An arginine on a helix of the target, ester cyclase, gives the binding site its most distinctive feature: a fixed positive charge with nonpolar and polar neighbors close by. The binder is a nanobody, and both chains are numbered sequentially as shown.

Target sequence: MENQKSKEELNKEVVVRWFTHFWGETVDLSIVDEIAAPDMLLKYSLHEPRNGREDIKAFMTDFRAAFPDLNFWGTADLIAEGDYVVGQWEGGGTHTGIAFGDFLAGSLPEATGRKMHFTGTTVLKVVDGKIVEEIGLDDGVTALTQLGLMKTV
Starting binder sequence: QVQLQESGGGLVQAGGSLRLSCAASEHLYWIVLMGWFRQAPGKEREFVAAILVFSGETYYADSVKGRFTISRDNAKRTQYLQMSSLKPEDTAVYYCAAGYESDDPDDPDYVDYWGQGTQVTVSS

Structure prediction before any mutation:
């Protein structure tokens, strides 16, 4: 009777909607009120963790004010089991906007003109159609090197 | 580069059949909904059929129910529209559509990628 859509299939759809509107080419932050759990954890290795809808919206507002062309997209099929969805992605943007102090490794002054393009893997936990956790590991070496915040020796 | 490419259109007599195919020119990951719309001269683009990528659930416009069947080969990332019992009013350019939204499968505003279109002409 439950064969038509599994929990995993439904969770993949939630994750696609989330990534499209939050991380995609055209941001729509109303998605946070619709899909993020009230106390959602957003944690990427490049950044301080964010907790809750307002913190998450503020993070993305600042990120896209610094990188107005920010865009990430999938590079492999989603994997899902139980409450978890795993996505592989790539993307980035060009720093043409405001100064950006949200990288753990350092700050960018206004409009450096530097471009980043990197990959990552993200694990999302979905409960009752809401994202409760988004924990990603970005290729920070690539991103930070491209932005001039890290050098090879 | 073209994201979606249709094929299989052409001229057919009323009562005949055609099968349209749509393939991505590059891998499109995370597509949730695939579908077909059509546009006749002087008319708005209208919904024909859609399929959910993950579950295989299908949707049809009332005008094509029982005559058209949408399907998908996930391994080939190709969708198909089998059209049977074709009528002259089915004459249109048929567009493949793909999107990241599964809500409102009949709403063209939620389509993220369109094909270039393929002409289907049904002679009376």
């Amino acid at each position: 009777m439950e064969n038509q859509k599994s929990k995993e299939e439904l969770n993949k759809e939630v994750v696609v909607r989330w990534f499209t509107h939050f991380w995609g080419e055209t941001v729509d932050l109303s998605i946070v009120d619709e899909i993020a759990a009230p106390d959602m954890l957003l944690k990427y290795s490049l950044h301080e963790p964010r907790n809750g809808r307002e913190d998450i919206k503020a993070f993305m507002t600042d990120f896209r004010a610094a990188f107005p062309d920010l865009n990430f997209w999938g590079t492999a099929d989603l994997i899902a089991e139980g409450d978890y969805v795993v996505g592989q992605w790539e993307g980035g943007g060009t720093h043409t906007g405001i100064a950006f102090g949200d990288f753990l490794a350092g700050s960018l002054p206004e409009a450096t003109g530097r471009k980043m393009h990197f990959t990552g893997t993200t694990v999302l936990k979905v409960v009752d159609g809401k994202i409760v956790e988004e924990i990603g590991l970005d290729d920070g070496v690539t991103a930070l090197t491209q932005l001039g915040l890290m050098k090879t020796v | 580069q073209v994201q979606l490419q249709e094929s299989g259109g052409g001229l057919v007599q009323a009562g005949g059949s055609l099968r349209l195919s749509c393939a991505a020119s590059e891998h499109l990951y995370w597509i949730v909904l695939m579908g077909w719309f059509r546009q006749a001269p002087g008319k708005e683009r209208e919904f024909v059929a859609a399929i959910l990528v993950f579950s295989g659930e299908t949707y049809y416009a009332d005008s094509v129910k029982g005559r058209f069947t949408i399907s998908r080969d996930n391994a080939k990332r190709t969708q198909y529209l089998q059209m049977s019992s074709l009528k002259p009013e089915d004459t249109a350019v048929y567009y493949c559509a793909a999107g990241y939204e599964s809500d409102d499968p009949d709403d063209p505003d939620y389509v993220d990628y369109w094909g270039q279109g393929t002409q289907v002409t049904v002679s009376s």

The arginine is R17. The same helix presents E13, V16, F19, T20 and H21, while W73 and G74 lie on a strand and M1, N3 and K5 in a flexible-looking terminal loop. In the starting binder, CDR1 residue W30 packed on target V16, F19, G74, L78 and G87, CDR2 residue F54 covered E9, K12 and E13, and CDR3 residue E101 formed a salt bridge with R17. Structures and outcomes alike were computed from modeled interfaces, not measured. Each mutant was compared with the reference, the best design so far, and replaced it only if favorable.

Mutant 1 combined Y29F in CDR1 with Y100L and E101T in CDR3, and was computed to be strongly unfavorable. Y29 had packed on target G74, T75, A76 and D77; F29 turned up against F19, T20, W23, F72 and W73 in a different pose. L100 kept V16 but not T20. T101 lost the salt bridge with R17, and since threonine carries no charge, that loss may have contributed.

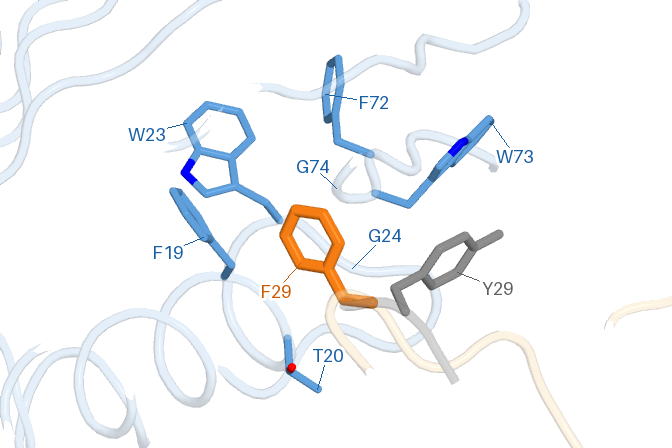
The Y29F swap, with the old binder laid onto the new pose: old side chain gray, new one orange, and target residues including F19, W23, W73 and G74 blue. Each close-up shows one of several predicted models, with close polar atoms joined by dashes; the discussion ignores those that don't recur across predictions.

Mutant 2 carried I31V in CDR1 and Y100Q, Y110E and V111Y in CDR3. It was computed to be favorable, so all four swaps entered the reference. Y100 had packed on target V16 and T20, whereas Q100 hydrogen-bonded to T20. V31 only grazed V16, and positions 110 and 111 had no steady contact before or after. The pose shifted: H27 gained packing on W73, W30 on Q88 and F54 on V16, while R77 lost its salt bridge with D77 and E101 its hydrogen bond to H21. The added packing may have outweighed those polar losses, but no single swap can be credited.

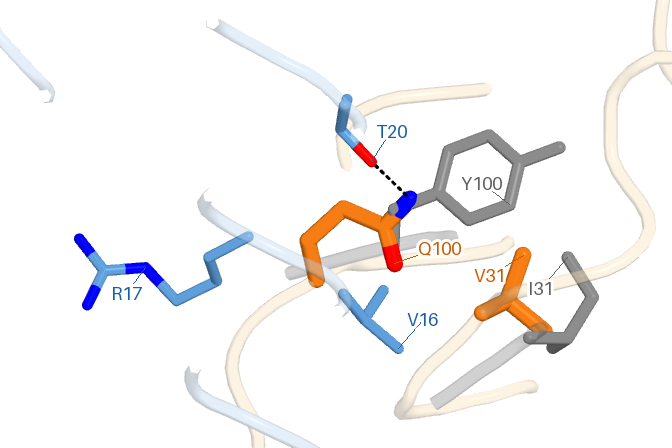
The Y100Q and I31V swaps, shown with target V16, R17 and T20.

Mutant 3 joined E26S and V32A in CDR1 to Q100M in CDR3. This set, too, was computed to be favorable, and all three swaps were carried forward. Where Q100 had only hydrogen-bonded to T20, M100 packed on target V16, R17, T20 and H21. A32 kept V32's packing on E13 but gave up V16, and S26 lost E26's slight touch on W73 and G74. Methionine's long, nonpolar side chain probably suited this mixed patch, though the three swaps were not separated.

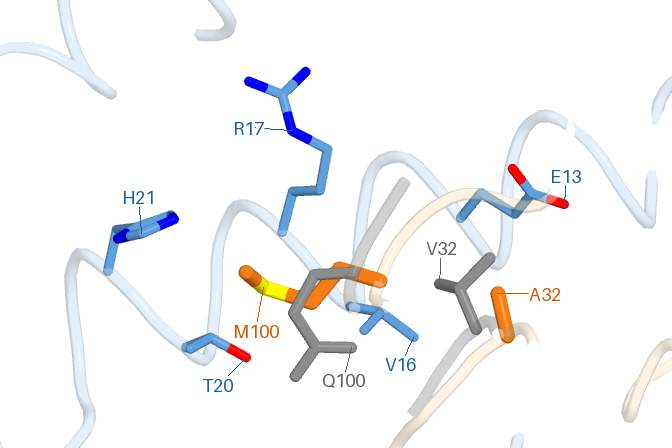
The Q100M and V32A swaps, shown with target E13, V16, R17, T20 and H21.

Mutant 4 brought together Y29N in CDR1 and S102T, D103G and D106V in CDR3, and it was computed to be unfavorable. N29 packed on target W73 and hydrogen-bonded to the backbone of G74, replacing Y29's packing on G74. T102 kept side-chain hydrogen bonds to K5 and E13. G103, however, lost D103's salt bridge with K5, and contacts with M1 from Y59, P105 and D106 disappeared. Losing the negative charge beside K5 is one plausible cause; new contacts from framework R72 and R77 did not compensate.

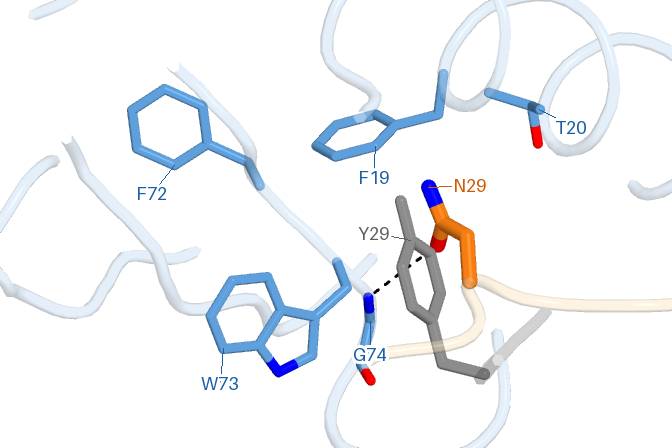
The Y29N swap, shown with target F19, T20, F72, W73 and G74.

With V31T in CDR1 and M100F and Y111V in CDR3, mutant 5 was computed to be strongly unfavorable. F100 still packed on target V16 and T20 but no longer on R17 or H21. T31 grazed V16 as V31 had, position 111 stayed out of contact, and the backbone hydrogen bond from S102 to E13 was lost. The rigid phenylalanine ring may have covered this patch less fully than methionine.

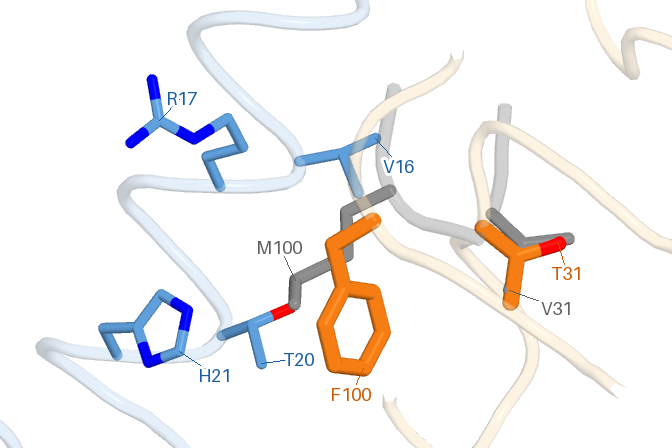
The M100F and V31T swaps, shown with target V16, R17, T20 and H21.

Mutant 6 paired F54W and Y59G in CDR2 with Y113D in CDR3; the set was computed to be strongly unfavorable. W54 held target K12, E13 and V16 but lost L78. G59 merely brushed M1, where Y59 had packed, and D113 lost a marginal touch on T20. Glycine has no side chain to replace the tyrosine ring, which may explain part of the drop.

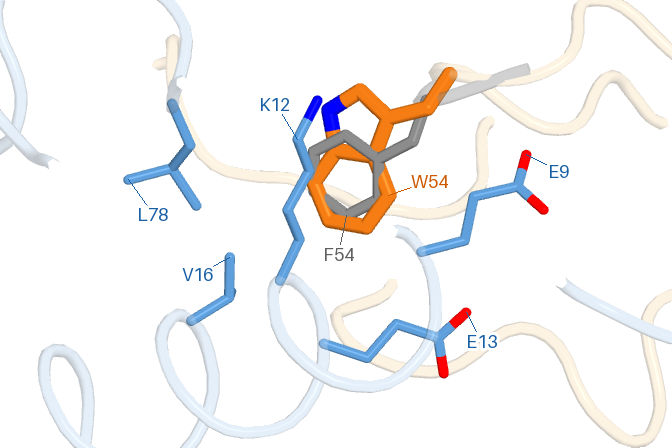
The F54W swap, shown with target E9, K12, E13, V16 and L78.

Mutant 7 contained Y29F and V31S in CDR1, L52G in CDR2 and E101D in CDR3. Its computed outcome was strongly unfavorable, even though F29 packed on target G74, T75 and A76, more residues than Y29 had reached. S31 grazed V16 as before, and G52 lost a faint contact with N3. D101 kept the negative charge but lost the salt bridge with R17, perhaps because aspartate is shorter than glutamate.

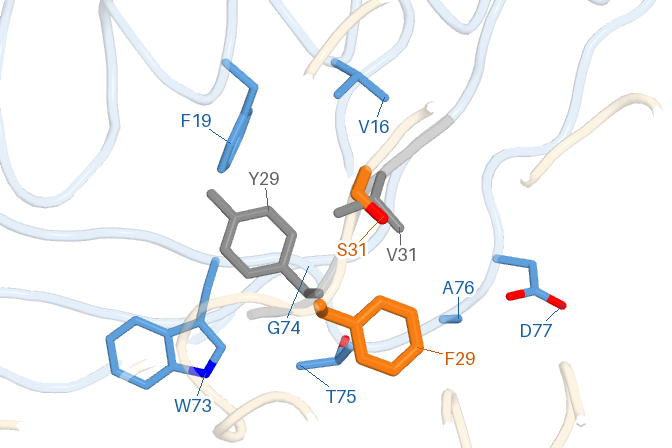
The Y29F and V31S swaps, shown with target V16, F19, W73, G74, T75, A76 and D77.

Mutant 8, with Y29A and A32F in CDR1 and Y59W in CDR2, was computed to be strongly unfavorable. The model found no dependable placement, so no new contacts can be read. In the reference, Y29 packed on target G74, A32 on E13 and Y59 on M1. Alanine removes the ring at 29 while phenylalanine adds bulk at 32, and either change might have disturbed the fit.

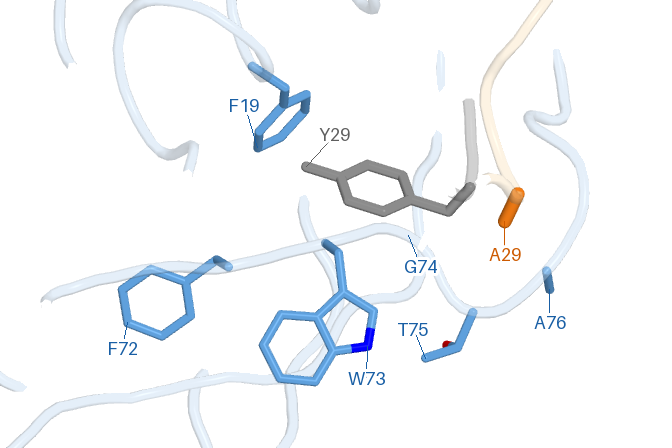
The Y29A swap, shown with target F19, F72, W73, G74, T75 and A76.

W30H in CDR1, F54N in CDR2 and M100Y in CDR3 made up mutant 9, which was computed to be strongly unfavorable. Again no reliable pose emerged. The swaps altered three major contact residues at once: W30, packed on target F19, G74, L78, G87 and Q88 and hydrogen-bonded to the backbone of A76; F54, on K12, E13, V16 and L78; and M100, on the R17 patch. Smaller, more polar side chains at 30 and 54 may have weakened the nonpolar packing.

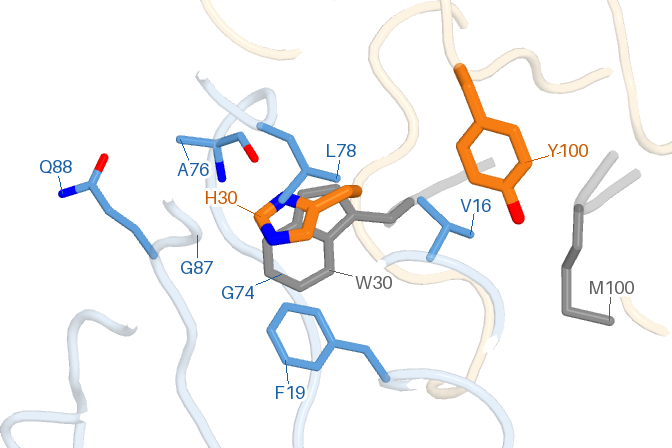
The W30H and M100Y swaps, shown with target V16, F19, G74, A76, L78, G87 and Q88.

Mutant 10 held W30L in CDR1, F54W and S55N in CDR2, and S102K in CDR3, a set computed to be strongly unfavorable. It too lacked a trustworthy pose. Leucine at 30 is nonpolar but cannot supply tryptophan's aromatic surface or its hydrogen bond to the backbone of A76. S102 had hydrogen-bonded to target K5 and E13, and S55 had lightly touched E9. A lysine at 102 would bring positive charge near K5, a possible source of repulsion.

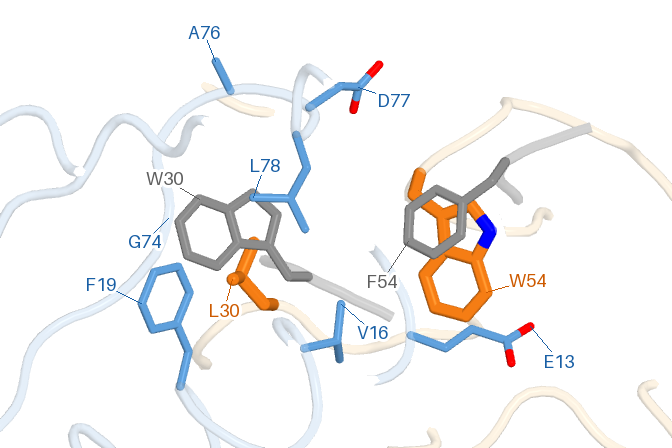
The W30L and F54W swaps, shown with target E13, V16, F19, G74, A76, D77 and L78.

Mutant 11 combined Y29V in CDR1 with D103N and P105G in CDR3 and was computed to be unfavorable. V29 lost contact with target G74, N103 lost the salt bridge with K5, and G105 lost packing on M1. F54 also came away from L78, and Y59 from M1. Asparagine is similar in size to aspartate but uncharged, so the missing charge may have mattered, despite new polar contacts from Q1, R72 and R77.

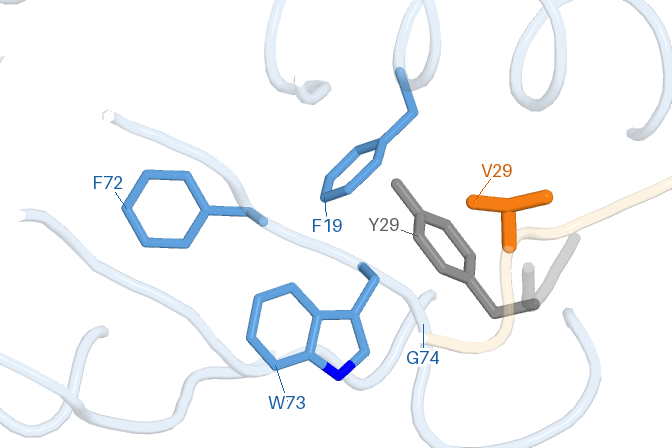
The Y29V swap, shown with target F19, F72, W73 and G74.

Y29V in CDR1, F54W in CDR2 and M100I in CDR3 formed mutant 12, computed to be unfavorable. V29 again made no steady contact. W54 packed on target E9, K12, E13 and V16, trading L78 for E9, while I100 kept V16, R17 and T20 but lost H21. S55 gained a backbone hydrogen bond to E9 as S102 lost its own to E13. Isoleucine's shorter, branched chain may have reached less of the patch than methionine.

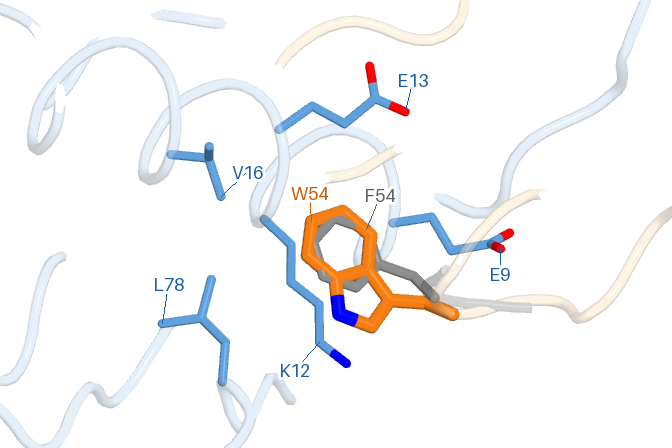
The F54W swap, shown with target E9, K12, E13, V16 and L78.

Mutant 13 included S26E and V31I in CDR1 and M100D and E110Y in CDR3; the computed result was strongly unfavorable. Positions 26, 31 and 110 thereby returned to their starting residues. E26 grazed target W73 and G74, I31 grazed V16, and Y110 made no steady contact. D100 packed on R17 and hydrogen-bonded to H21 but lost V16 and T20. A charged side chain probably could not replace methionine's nonpolar packing.

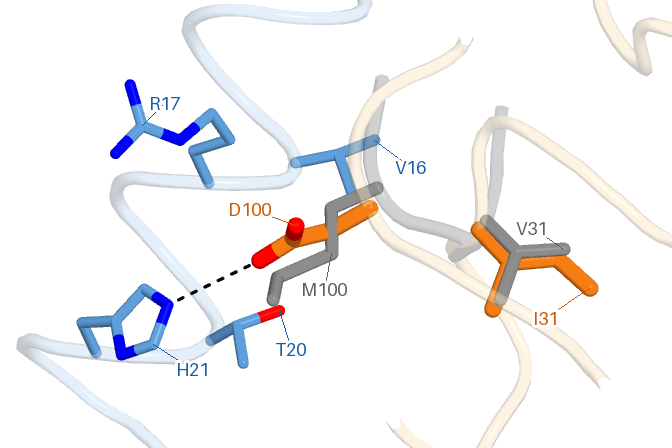
The M100D and V31I swaps, shown with target V16, R17, T20 and H21.

Mutant 14 changed Y59Q in CDR2 and D103Y, D104F and D106E in CDR3, and was computed to be strongly unfavorable. None of the four new side chains held a steady contact. Packing on target M1 was lost from Y59, P105 and D106, along with the D103 salt bridge to K5 and M100's packing on R17. The aromatic residues at 103 and 104 added bulk while removing negative charge, which may have disfavored the original arrangement.

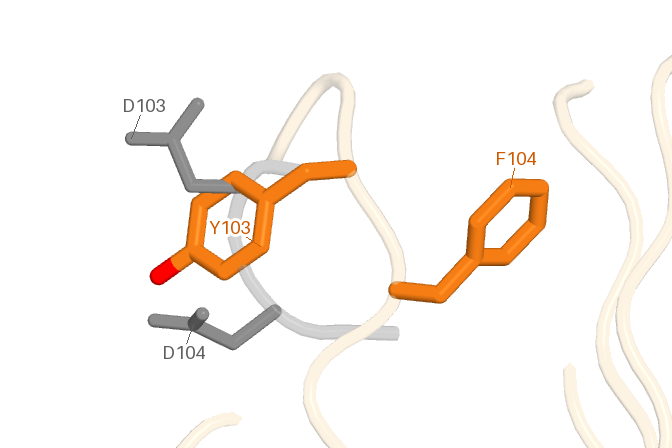
The D103Y and D104F swaps, with the old binder laid onto the new pose and no target residue close enough to be drawn.

Mutant 15, comprising H27V in CDR1, L52H and E57S in CDR2, and D104V in CDR3, was computed to be unfavorable. V27 still packed on target W73, H52 exchanged a faint touch on N3 for one on K5, and S57 continued to graze N3. V104 lost a slight contact with M1. Elsewhere, Y59 left M1, M100 left R17, and S102 lost its backbone hydrogen bond to E13. The direct contacts do not show which swap caused these losses.

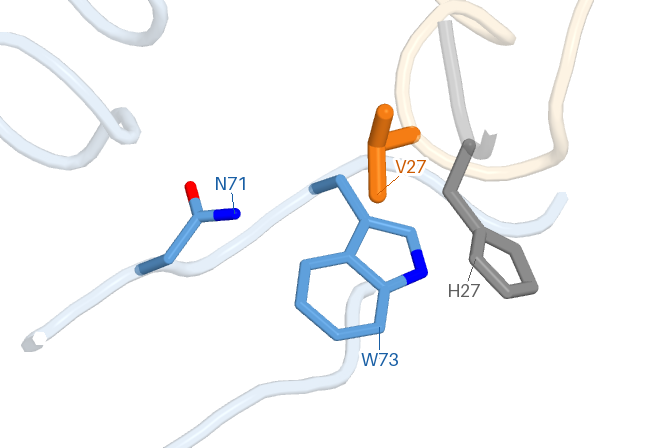
The H27V swap, shown with target N71 and W73.

Mutant 16 introduced V31W and A32G in CDR1 and E101L in CDR3, and was computed to be strongly unfavorable. No dependable pose was obtained. V31 had only grazed target V16, A32 had packed on E13, and E101 had held R17 through packing and a salt bridge. Leucine cannot form that charge pair, a likely handicap, although the large tryptophan at 31 may also have interfered.

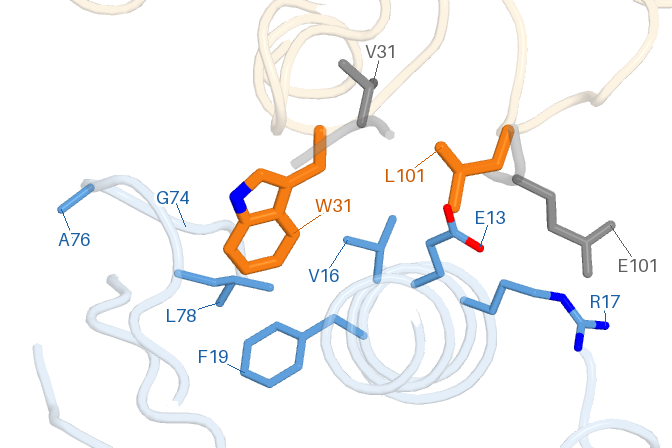
The V31W and E101L swaps, shown with target E13, V16, R17, F19, G74, A76 and L78.

Mutant 17 bore Y29V and W30F in CDR1 and L52A and Y59N in CDR2, and was computed to be strongly unfavorable. F30 packed on target V16, F19, G74 and L78 but lost G87, Q88 and the hydrogen bond to the backbone of A76. V29, A52 and N59 made no steady contact, and M1 lost packing from both Y59 and P105. Phenylalanine preserves aromaticity but is smaller than tryptophan and lacks its polar ring nitrogen, which may account for part of the loss.

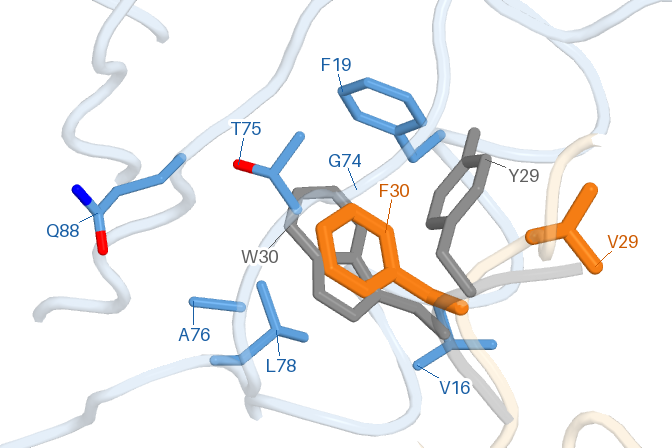
The W30F and Y29V swaps, shown with target V16, F19, G74, T75, A76, L78 and Q88.

The best design overall was therefore mutant 3, which was computed to be strongly favorable relative to the starting binder, with a confidently predicted interface.

Final binder sequence: QVQLQESGGGLVQAGGSLRLSCAASSHLYWVALMGWFRQAPGKEREFVAAILVFSGETYYADSVKGRFTISRDNAKRTQYLQMSSLKPEDTAVYYCAAGMESDDPDDPDEYDYWGQGTQVTVSS

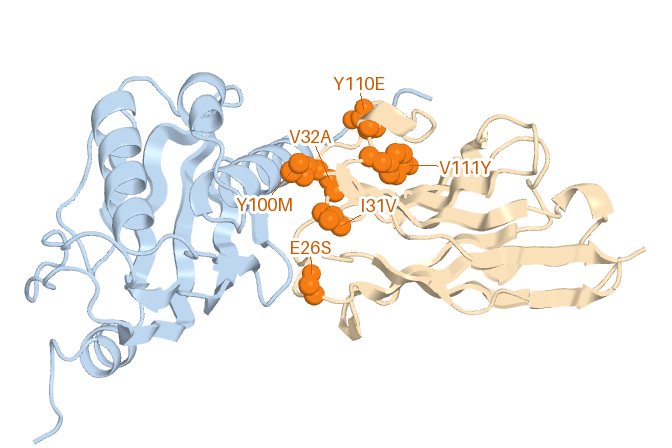
The whole final complex, with the target pale blue, the binder pale orange, and side chains that differ from the start as orange spheres.

For this target, the predictions favored a broad aromatic anchor at binder position 30, where tryptophan met F19, G74, L78, G87 and Q88; mutants with histidine, leucine or phenylalanine there all fared much worse. They also favored a long, flexible, nonpolar side chain at 100, facing V16, R17, T20 and H21. Glutamine was acceptable on the way to methionine, but mutants carrying aromatic, branched or acidic replacements for methionine lost ground. Glutamate at 101 suited R17: neither shorter aspartate nor uncharged threonine or leucine appeared in a favorable mutant.

Around this core, phenylalanine at 54, tyrosine at 29 and 59, small alanine at 32, serine at 102 and aspartate at 103 were the residues to keep. Those at 59, 105 and 106 packed on M1, while D103 paired with K5. The predictions advised against removing the acids facing R17 and K5, trimming the aromatic contacts, or adding bulk at 31 and 32. These lessons remain provisional, because every mutant combined several swaps and none isolated a single position's effect.